The target was translation initiation factor IF-3, or one domain of it.

Target sequence: MNKTIRTNGAIRARELRVIGSDGEQLGVMSLRDALAAAEEAGLDLVEISPNANPPVAKIVNWGKYRYQKMKDQQRNRKLAKASDLKQMRFGLKIGQGDLEVKLRKVRKFLEEGHKVRIQVIYKGREMAHKEIGYELIEKITALLEEVAIVEQKPQMAGRNLSVVIRSK

Starting binder: SREELARVVAAALRVLRRMDLPEELREYRESLIARIERLLEEPEIDPRKALEIARRIYYMVAVENPDDPELQREAEEAFERARAQ

Backbone model:
């Protein structure tokens, strides 16, 4: 259901609880008085809570308000999309070319709003050389640090050293 | 500043010496200690090397000493201070 935000003359309520541009409560007043207050401030009257009793309106710069609301909606869509957890496995002896290919995929997942579990897998006698995995997971997260934050610090489960990252 | 980077690296070194590590990391710990001590003797400390060391030690303590939250906090503080440089 599309929500229509009413401004100025489109507002139909007879009375409104009005919030000033600095967040101050101006109290309950008629629509006419609320419109006059907004005009005196050189701003717009925006019905922000139409289902309240009485409805709530705010005196704001409408362009700035719309811009901020649009940014908040984009953030919320990104968070909902990030419910998927992507995984990327790195062998302990990964070559530089394959490393770069996998890092590009991780960057793409992060740009799309996904969280990524980076998994460093030890095979056979590689568990005798745990330091190589520490060096690799540090290198991977360092290379991604301009776009990612560690959400879950590294953990070892069996032969699997993993860390979870998300976009900044 | 060199002084702040030295404090970060020294804090990370203290964490490394106090970690409970499995035998397969014994030689690695000694080689890393030697590398860190050399870094502390340099007239200028490379911020990228300090960050690398602090991050690696934080990751190691998080994995190897999960039941030592105080040591983990010390490592995390050193890492965060290194990142701020």
């Amino acid at each position: 259901m599309n929500k229509t935000i009413r401004t100025n003359g489109a507002i139909r309520a007879r009375e409104l609880r009005v919030i000033g541009s600095d967040g101050e409560q101006l109290g309950v007043m008629s629509l006419r008085d609320a419109l006059a207050a907004a005009e005196e401030a050189g701003l717009d009257l925006v019905e922000i809570s139409p289902n309240a009793n009485p409805p709530v309106a705010k005196i704001v710069n409408w362009g700035k308000y719309r811009y901020q609301k649009m940014k908040d909606q984009q953030r919320n869509r990104k968070l909902a999309k990030a419910s998927d957890l992507k995984q990327m496995r790195f062998g302990l002896k990964i070559g530089q070319g394959d490393l770069e290919v996998k890092l590009r995929k991780v960057r793409k997942f992060l740009e799309e709003g996904h969280k990524v579990r980076i998994q460093v897998i030890y095979k056979g006698r590689e568990m005798a050389h745990k330091e190589i995995g520490y060096e690799l997971i540090e290198k991977i997260t360092a290379l991604l640090e301009e776009v990612a934050i560690v959400e879950q610090k590294p953990q070892m489960a069996g032969r699997n050293l993993s860390v979870v990252i998300r976009s900044k | 500043s060199r002084e702040e980077l030295a404090r970060v690296v020294a804090a990370a070194l203290r964490v490394l010496r106090r970690m409970d590590l499995p035998e397969e990391l014994r030689e690695y710990r000694e080689s890393l200690i030697a590398r860190i001590e050399r870094l502390l003797e340099e007239p200028e400390i490379d911020p990228r090397k300090a960050l690398e060391i602090a991050r690696r030690i934080y990751y190691m303590v998080a994995v190897e000493n999960p039941d030592d939250p105080e040591l983990q906090r010390e490592a995390e503080e050193a890492f965060e201070r290194a990142r701020a440089q």

All structures and binding outcomes described here were computed, and none was measured.

The first design put threonine in place of the binder's Pro22, and the prediction was a large loss in affinity. Pro22 lay in a loop and only grazed the target's Lys130, while the variant could not be placed reliably on the target. So faint a contact did not explain the loss, although proline restricts the backbone and may have held the loop in a useful shape. The starting binder remained the template.

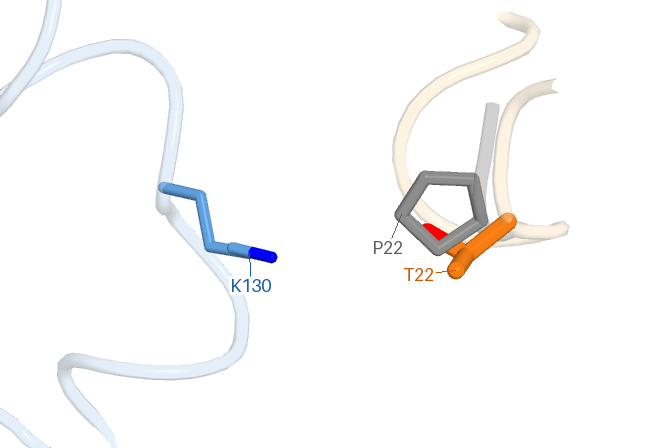
Threonine in place of Pro22, overlaid on the template's pose near target Lys130, with the old side chain gray, the new one orange and the target's residues blue. Each close-up shows one of several predicted models, with close polar atoms joined by dashes; only those that persist from model to model count as bonds in the text.

The binder bearing alanine in place of Leu25, valine in place of Arg55 and isoleucine in place of Val63 was predicted to underperform the template badly. Leu25, in the second helix, had rested against the target's Lys130 and Glu131. In the third helix, Arg55 had formed salt bridges with target Glu138 and Glu145, and Val63 had touched target Tyr134, Pro154 and Gln155. Valine could not supply those salt bridges, but with no trustworthy model of the complex, the blame could not be assigned. All three replacements were dropped.

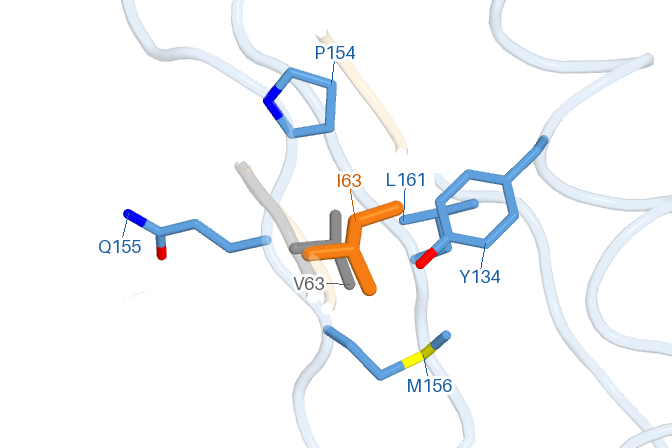
Isoleucine in place of Val63, overlaid on the template's pose among target Tyr134, Pro154, Gln155, Met156 and Leu161.

Methionine in place of Arg56, together with isoleucine in place of Val63, was flagged as probably far looser than the template. Arg56, also in the third helix, had paired with the target's Glu135 and Glu138, and methionine offered no charge to either. The binding mode became uncertain, and the effects of the two replacements could not be separated. Neither was kept.

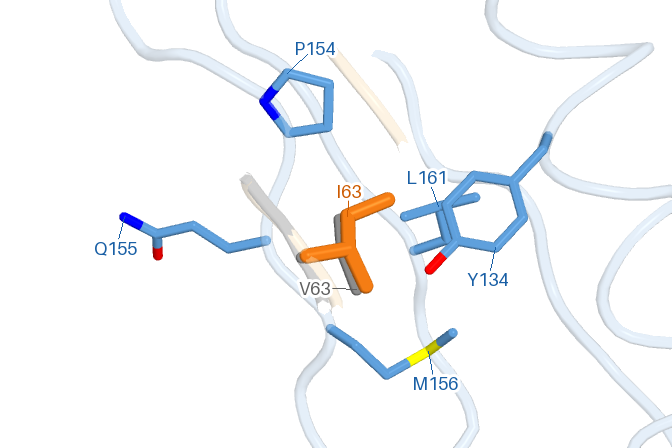
Isoleucine in place of Val63, laid onto the template's pose beside target Tyr134, Pro154 and Leu161.

For glutamine in place of Leu25, histidine in place of Arg55 and leucine in place of Tyr59, computed affinity declined steeply from the template. Tyr59, in the middle of the third helix, had lain against the target's Ile137, Glu138, Thr141 and Pro154 and made a hydrogen bond to Thr141. The design gave up that ring, a nonpolar side chain at position 25 and a dependable positive charge at 55. Any of these might have mattered, no convincing complex emerged, and the template stood.

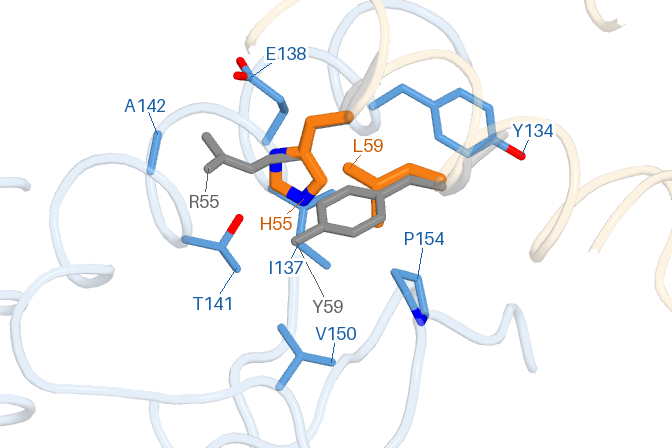
Leucine in place of Tyr59 and histidine in place of Arg55, overlaid on the template's pose near target Ile137, Glu138, Thr141 and Pro154.

The variant with lysine in place of Arg55, modelled with the target, was seemingly a much weaker binder. Besides bridging target Glu138 and Glu145, the arginine had leaned on Glu138 and Ala142. Lysine preserved the charge, yet the design found no settled position and was discarded. Charge alone therefore seemed insufficient, perhaps because arginine's longer reach and broad guanidinium group were needed to engage both glutamates.

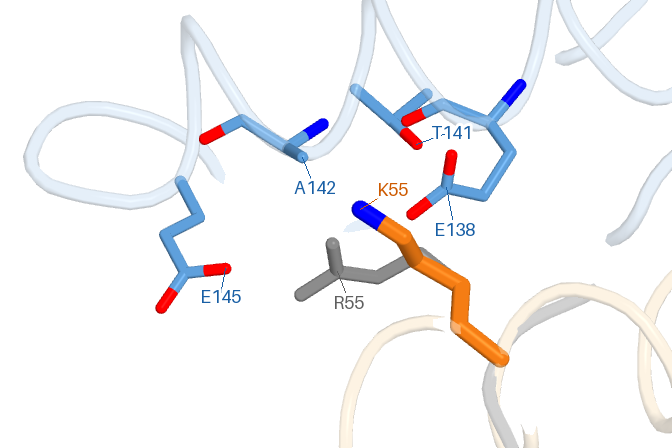
Lysine in place of Arg55, overlaid on the template's pose with target Glu138, Thr141, Ala142 and Glu145.

Phenylalanine in place of Tyr59 gave a large predicted gain in affinity. Removing the hydroxyl cost the hydrogen bond to target Thr141, but the ring kept its other contacts and added target Val150. The site was largely nonpolar, and the likely reason for the gain was that a plain ring could settle there without burying a polar group. Elsewhere on the binder, Arg55 gained contact with target Thr141, Arg56 lost its salt bridge to target Glu135, and Tyr58 left target Lys153. This design became the template.

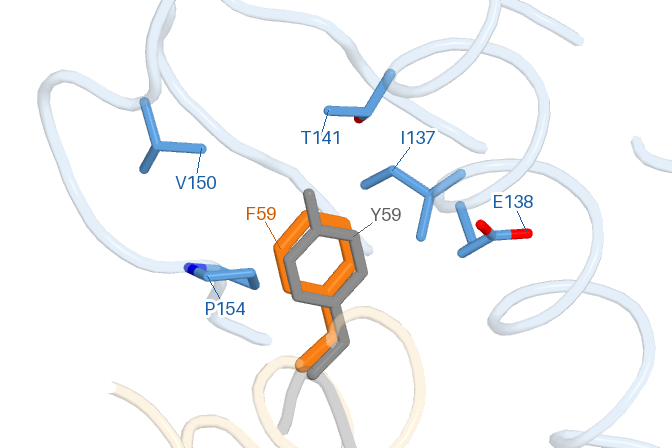
Phenylalanine in place of Tyr59, with target Ile137, Glu138, Thr141, Val150 and Pro154.

The binder bearing serine in place of Glu64 was predicted to underperform the template. Glu64, in the third helix, had formed a salt bridge with target Lys130 and both touched and hydrogen-bonded to target Tyr134. With serine the binder adopted a different pose, in which this residue only brushed target Lys153 and Pro154. The long acidic side chain had probably helped fix the binder's orientation, and it was retained.

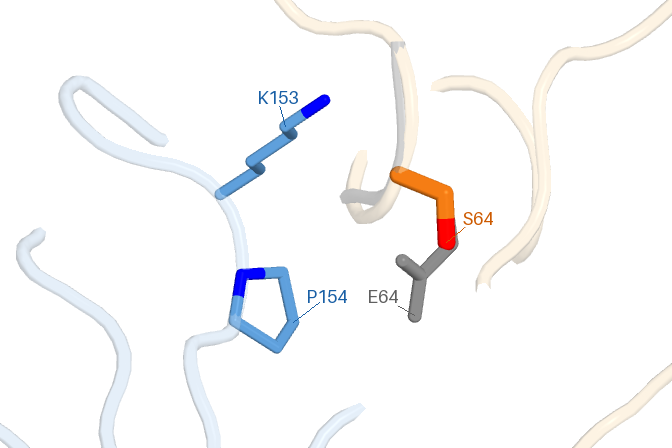
Serine in place of Glu64 near target Lys153 and Pro154, with the earlier binder laid onto the new pose.

Glutamine in place of Glu24, combined with tyrosine in place of Phe79, was flagged as probably tighter than the template. Position 24, in the second helix, went from skimming target Ala128 and Lys130 to skimming Ala128 and Glu131. Phe79, in the fourth helix, had made no lasting contact, whereas tyrosine lightly reached target Thr141, Glu145 and Val150. The binder's Arg83 also came to rest on target Ile149. Shedding a negative charge near Glu131 may have helped, as may the extra coverage by the fourth helix, but these light contacts did not settle the question. Both replacements entered the template.

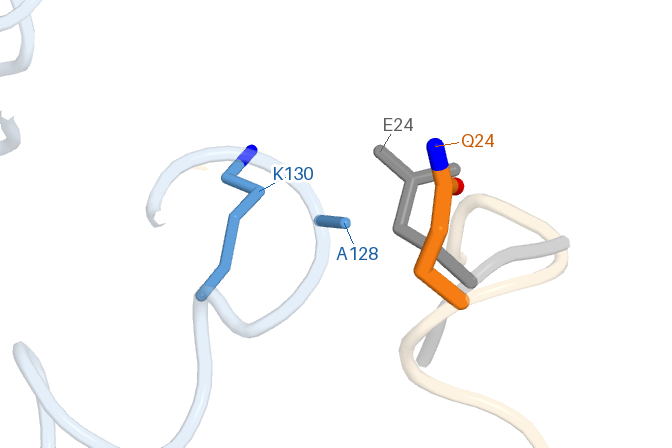
Glutamine in place of Glu24, with target Ala128 and Lys130.

With glutamate in place of Gln24 and tyrosine in place of Phe59, computed affinity fell far below the template's. Both were returns to starting residues. Glu24 settled against target Lys130, and Tyr59 recovered its hydrogen bond to target Thr141 while losing Val150. The binder's Arg56 regained its salt bridge to target Glu135, but Arg55 lost target Thr141 and Arg83 lost target Ile149. Although the replacements were not separated here, the result agreed with the earlier sign that nonpolar packing at position 59 was worth more than the hydrogen bond. The template was unchanged.

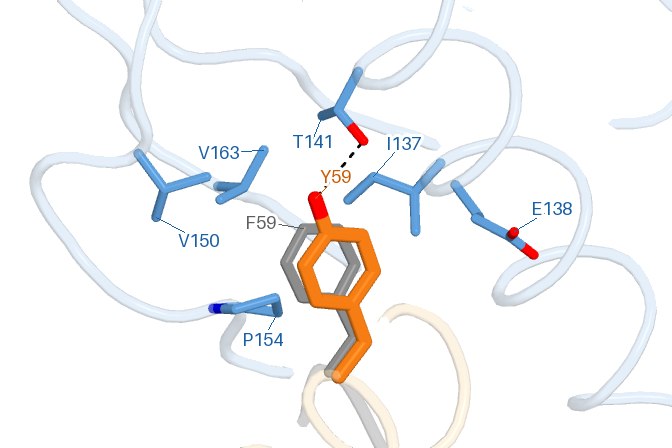
Tyrosine in place of Phe59, with target Ile137, Glu138, Thr141, Val150, Pro154 and Val163.

The variant with isoleucine in place of Val8, serine in place of Glu52 and isoleucine in place of Arg56 was, as modelled, a stronger binder. Position 8, in the first helix, made no steady contact in either form. Glu52, in the third helix, had sat against the like-charged target Glu138, and serine turned that presumably repulsive encounter into a hydrogen bond. Ile56 gave up the arginine's salt bridge to Glu138 but lay across target Tyr134, Glu135 and Glu138. Meanwhile target Glu135 gained a hydrogen bond from the binder's Tyr28 and a salt bridge from its Arg35, though the binder's Phe59 lost touch with Glu138. Relieved repulsion and new packing were both plausible causes, and all three replacements were carried forward.

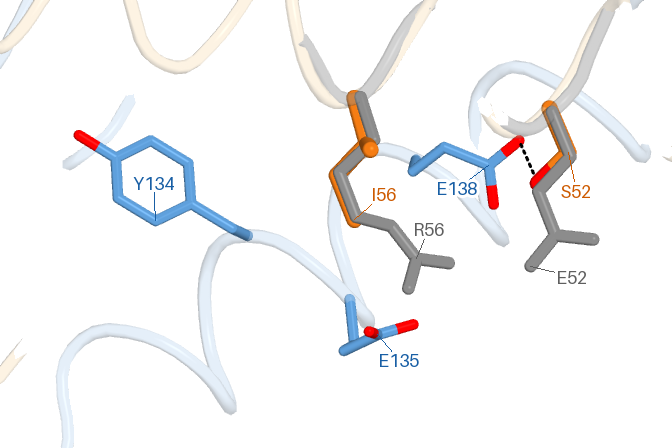
Isoleucine in place of Arg56 and serine in place of Glu52, with target Tyr134, Glu135 and Glu138.

Phenylalanine in place of Leu25 produced no appreciable change in predicted affinity. The ring kept leucine's contacts with target Lys130 and Glu131 and extended to Tyr134, while the binder's Gln24 gained a hydrogen bond to the backbone of target Ala128. The site apparently had room for a larger nonpolar group without rewarding it, and leucine stayed.

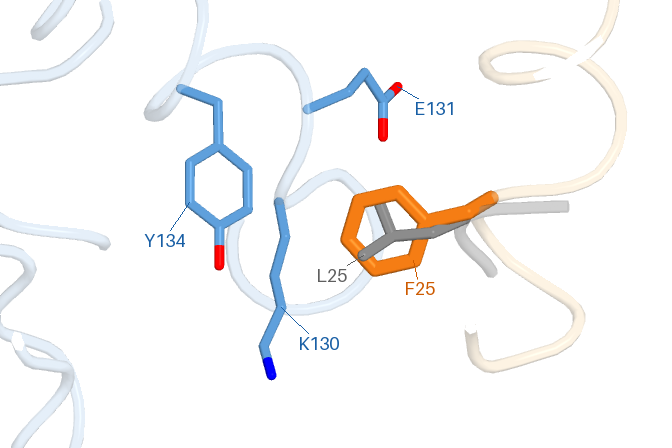
Phenylalanine in place of Leu25, with target Lys130, Glu131 and Tyr134.

The binder bearing arginine in place of Leu51 was predicted to perform like the template. Leu51, in the third helix, had touched target Glu145, and arginine added a salt bridge to that contact. However, the binder's Arg83 lost its own salt bridge to the same glutamate. One partner seemed simply to have displaced another, and the replacement was not adopted.

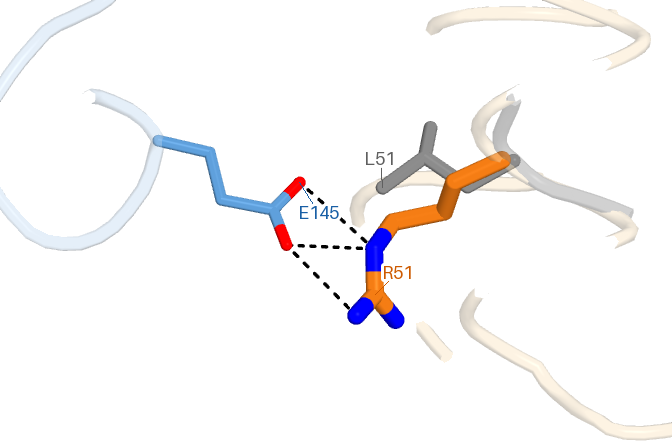
Arginine in place of Leu51, with target Glu145.

Phenylalanine in place of Leu25, glutamine in place of Arg35 and methionine in place of Phe59 were together flagged as probably far looser than the template. No reliable complex was obtained. Since Phe25 alone had been tolerated, suspicion fell on the other two. Glutamine could not maintain the salt bridge from the second helix to target Glu135, and flexible methionine may have been a poor substitute for a ring set among target Ile137, Thr141, Val150, Pro154 and Val163. The design was set aside.

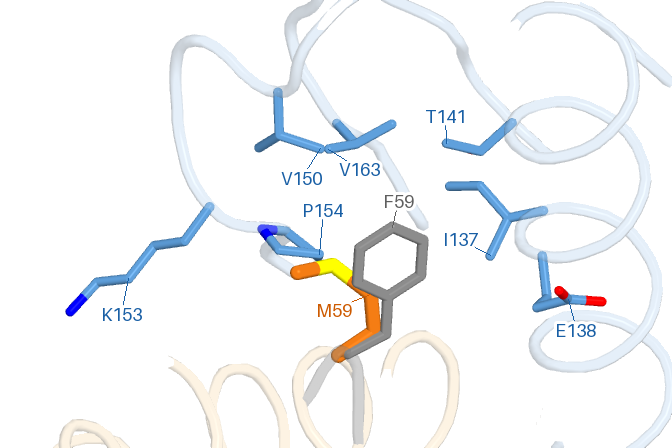
Methionine in place of Phe59, overlaid on the template's pose among target Ile137, Thr141, Val150, Pro154 and Val163.

For asparagine in place of Arg55, computed affinity dropped sharply from the template. The arginine had stretched along target Glu138, Thr141 and Ala142, with salt bridges to Glu138 and Glu145, whereas the variant's placement was unresolved. Short, neutral asparagine presumably could neither cover that surface nor pair with its charges. As with lysine, the result pointed to a need for arginine itself, which remained in the template.

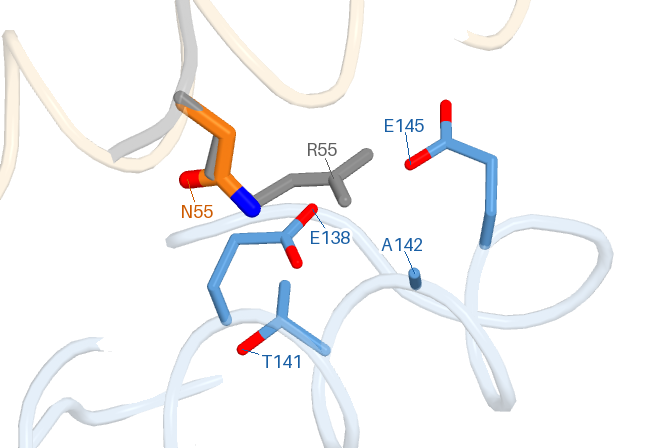
Asparagine in place of Arg55, overlaid on the template's pose with target Glu138, Thr141, Ala142 and Glu145.

The variant with only isoleucine in place of Val63, modelled with the target, seemed no different as a binder. Isoleucine kept target Tyr134 and Pro154 and exchanged Gln155 for Leu161. Small shifts elsewhere ran both ways: the binder's Tyr58 regained target Lys153, for example, while its Leu25 lost target Lys130. Either branched side chain appeared to fit, and valine stayed. This suggested that the earlier losses involving Ile63 had come from the accompanying replacements, although the template had changed since then.

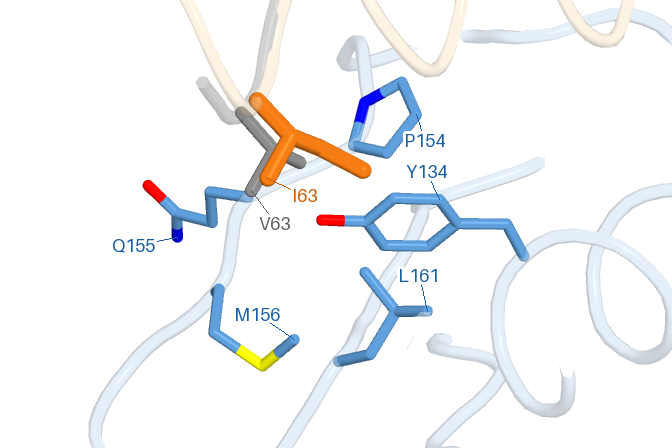
Isoleucine in place of Val63, with target Tyr134, Pro154, Gln155, Met156 and Leu161.

Threonine in place of Ser52 left predicted affinity essentially unchanged. It preserved the hydrogen bond to target Glu138 and added some packing there, but the binder's Ile56 lost contact with target Tyr134 and Glu135. Either small hydroxyl-bearing residue seemed adequate, and serine was kept.

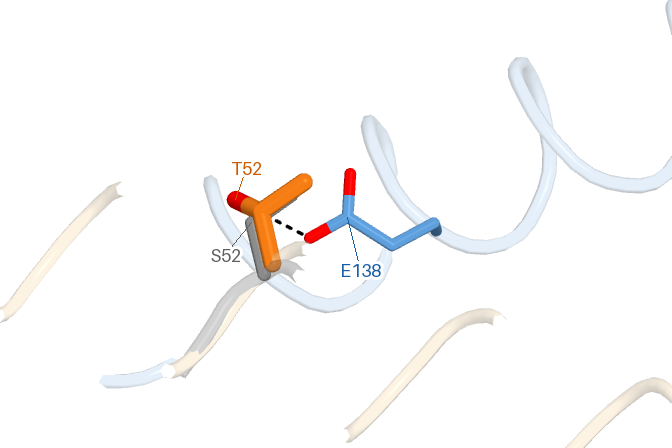
Threonine in place of Ser52, with target Glu138.

The binder bearing glutamine in place of Ser52, glutamate in place of Phe59 and isoleucine in place of Val63 was predicted to underperform the template by a wide margin. It had no dependable binding mode. Glutamate would have brought a negative charge into the nonpolar site of Phe59, close to target Glu138, which made it the likeliest cause. The loss of serine's hydroxyl could also have contributed, whereas Ile63 alone had been tolerated. None of the replacements was kept.

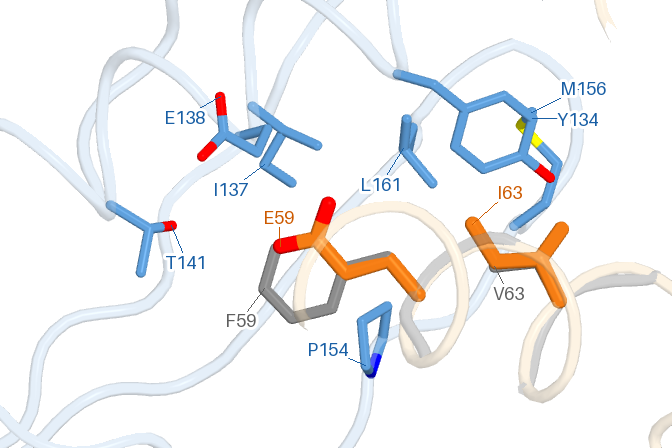
Glutamate in place of Phe59 and isoleucine in place of Val63, overlaid on the template's pose near target Tyr134, Ile137, Glu138, Thr141 and Pro154.

The best design overall was the template carrying Ile8, Gln24, Ser52, Ile56, Phe59 and Tyr79. It was predicted to bind far better than the starting binder, with a confidently modelled interface.

Final binder: SREELARIVAAALRVLRRMDLPEQLREYRESLIARIERLLEEPEIDPRKALSIARIIYFMVAVENPDDPELQREAEEAYERARAQ

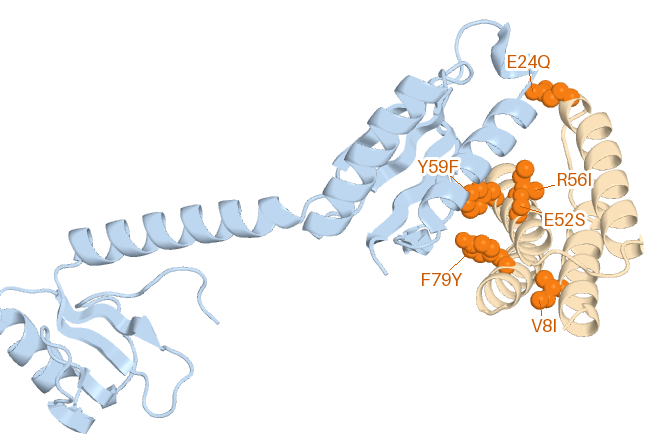
The whole final complex, with the target pale blue, the binder pale orange and the side chains that differ from the start as orange spheres.

The predictions favored an interface carried mainly by the binder's third helix. At its center were phenylalanine at 59, against target Ile137, Thr141, Val150, Pro154 and Val163, and arginine at 55, bridging target Glu138 and Glu145. Glutamate at 64 suited target Lys130 and Tyr134, and valine or isoleucine served at 63. Leucine or phenylalanine fitted at 25, and the loop preferred proline to threonine at 22. Serine or threonine at 52 and isoleucine at 56 suited the surface around target Glu138, with Tyr28 and Arg35 engaging target Glu135 and Gln24 and Tyr79 at the margins, though these gains were only seen in combination.

The predictions argued against a hydroxyl on the ring at 59, against exchanging Arg55 even for lysine, and against cutting Glu64 back to serine. Less directly, they disfavored non-aromatic side chains at 59 and acidic ones near target Glu138. Extra bulk at 25 or 63, or another positive charge aimed at target Glu145, brought no expected benefit.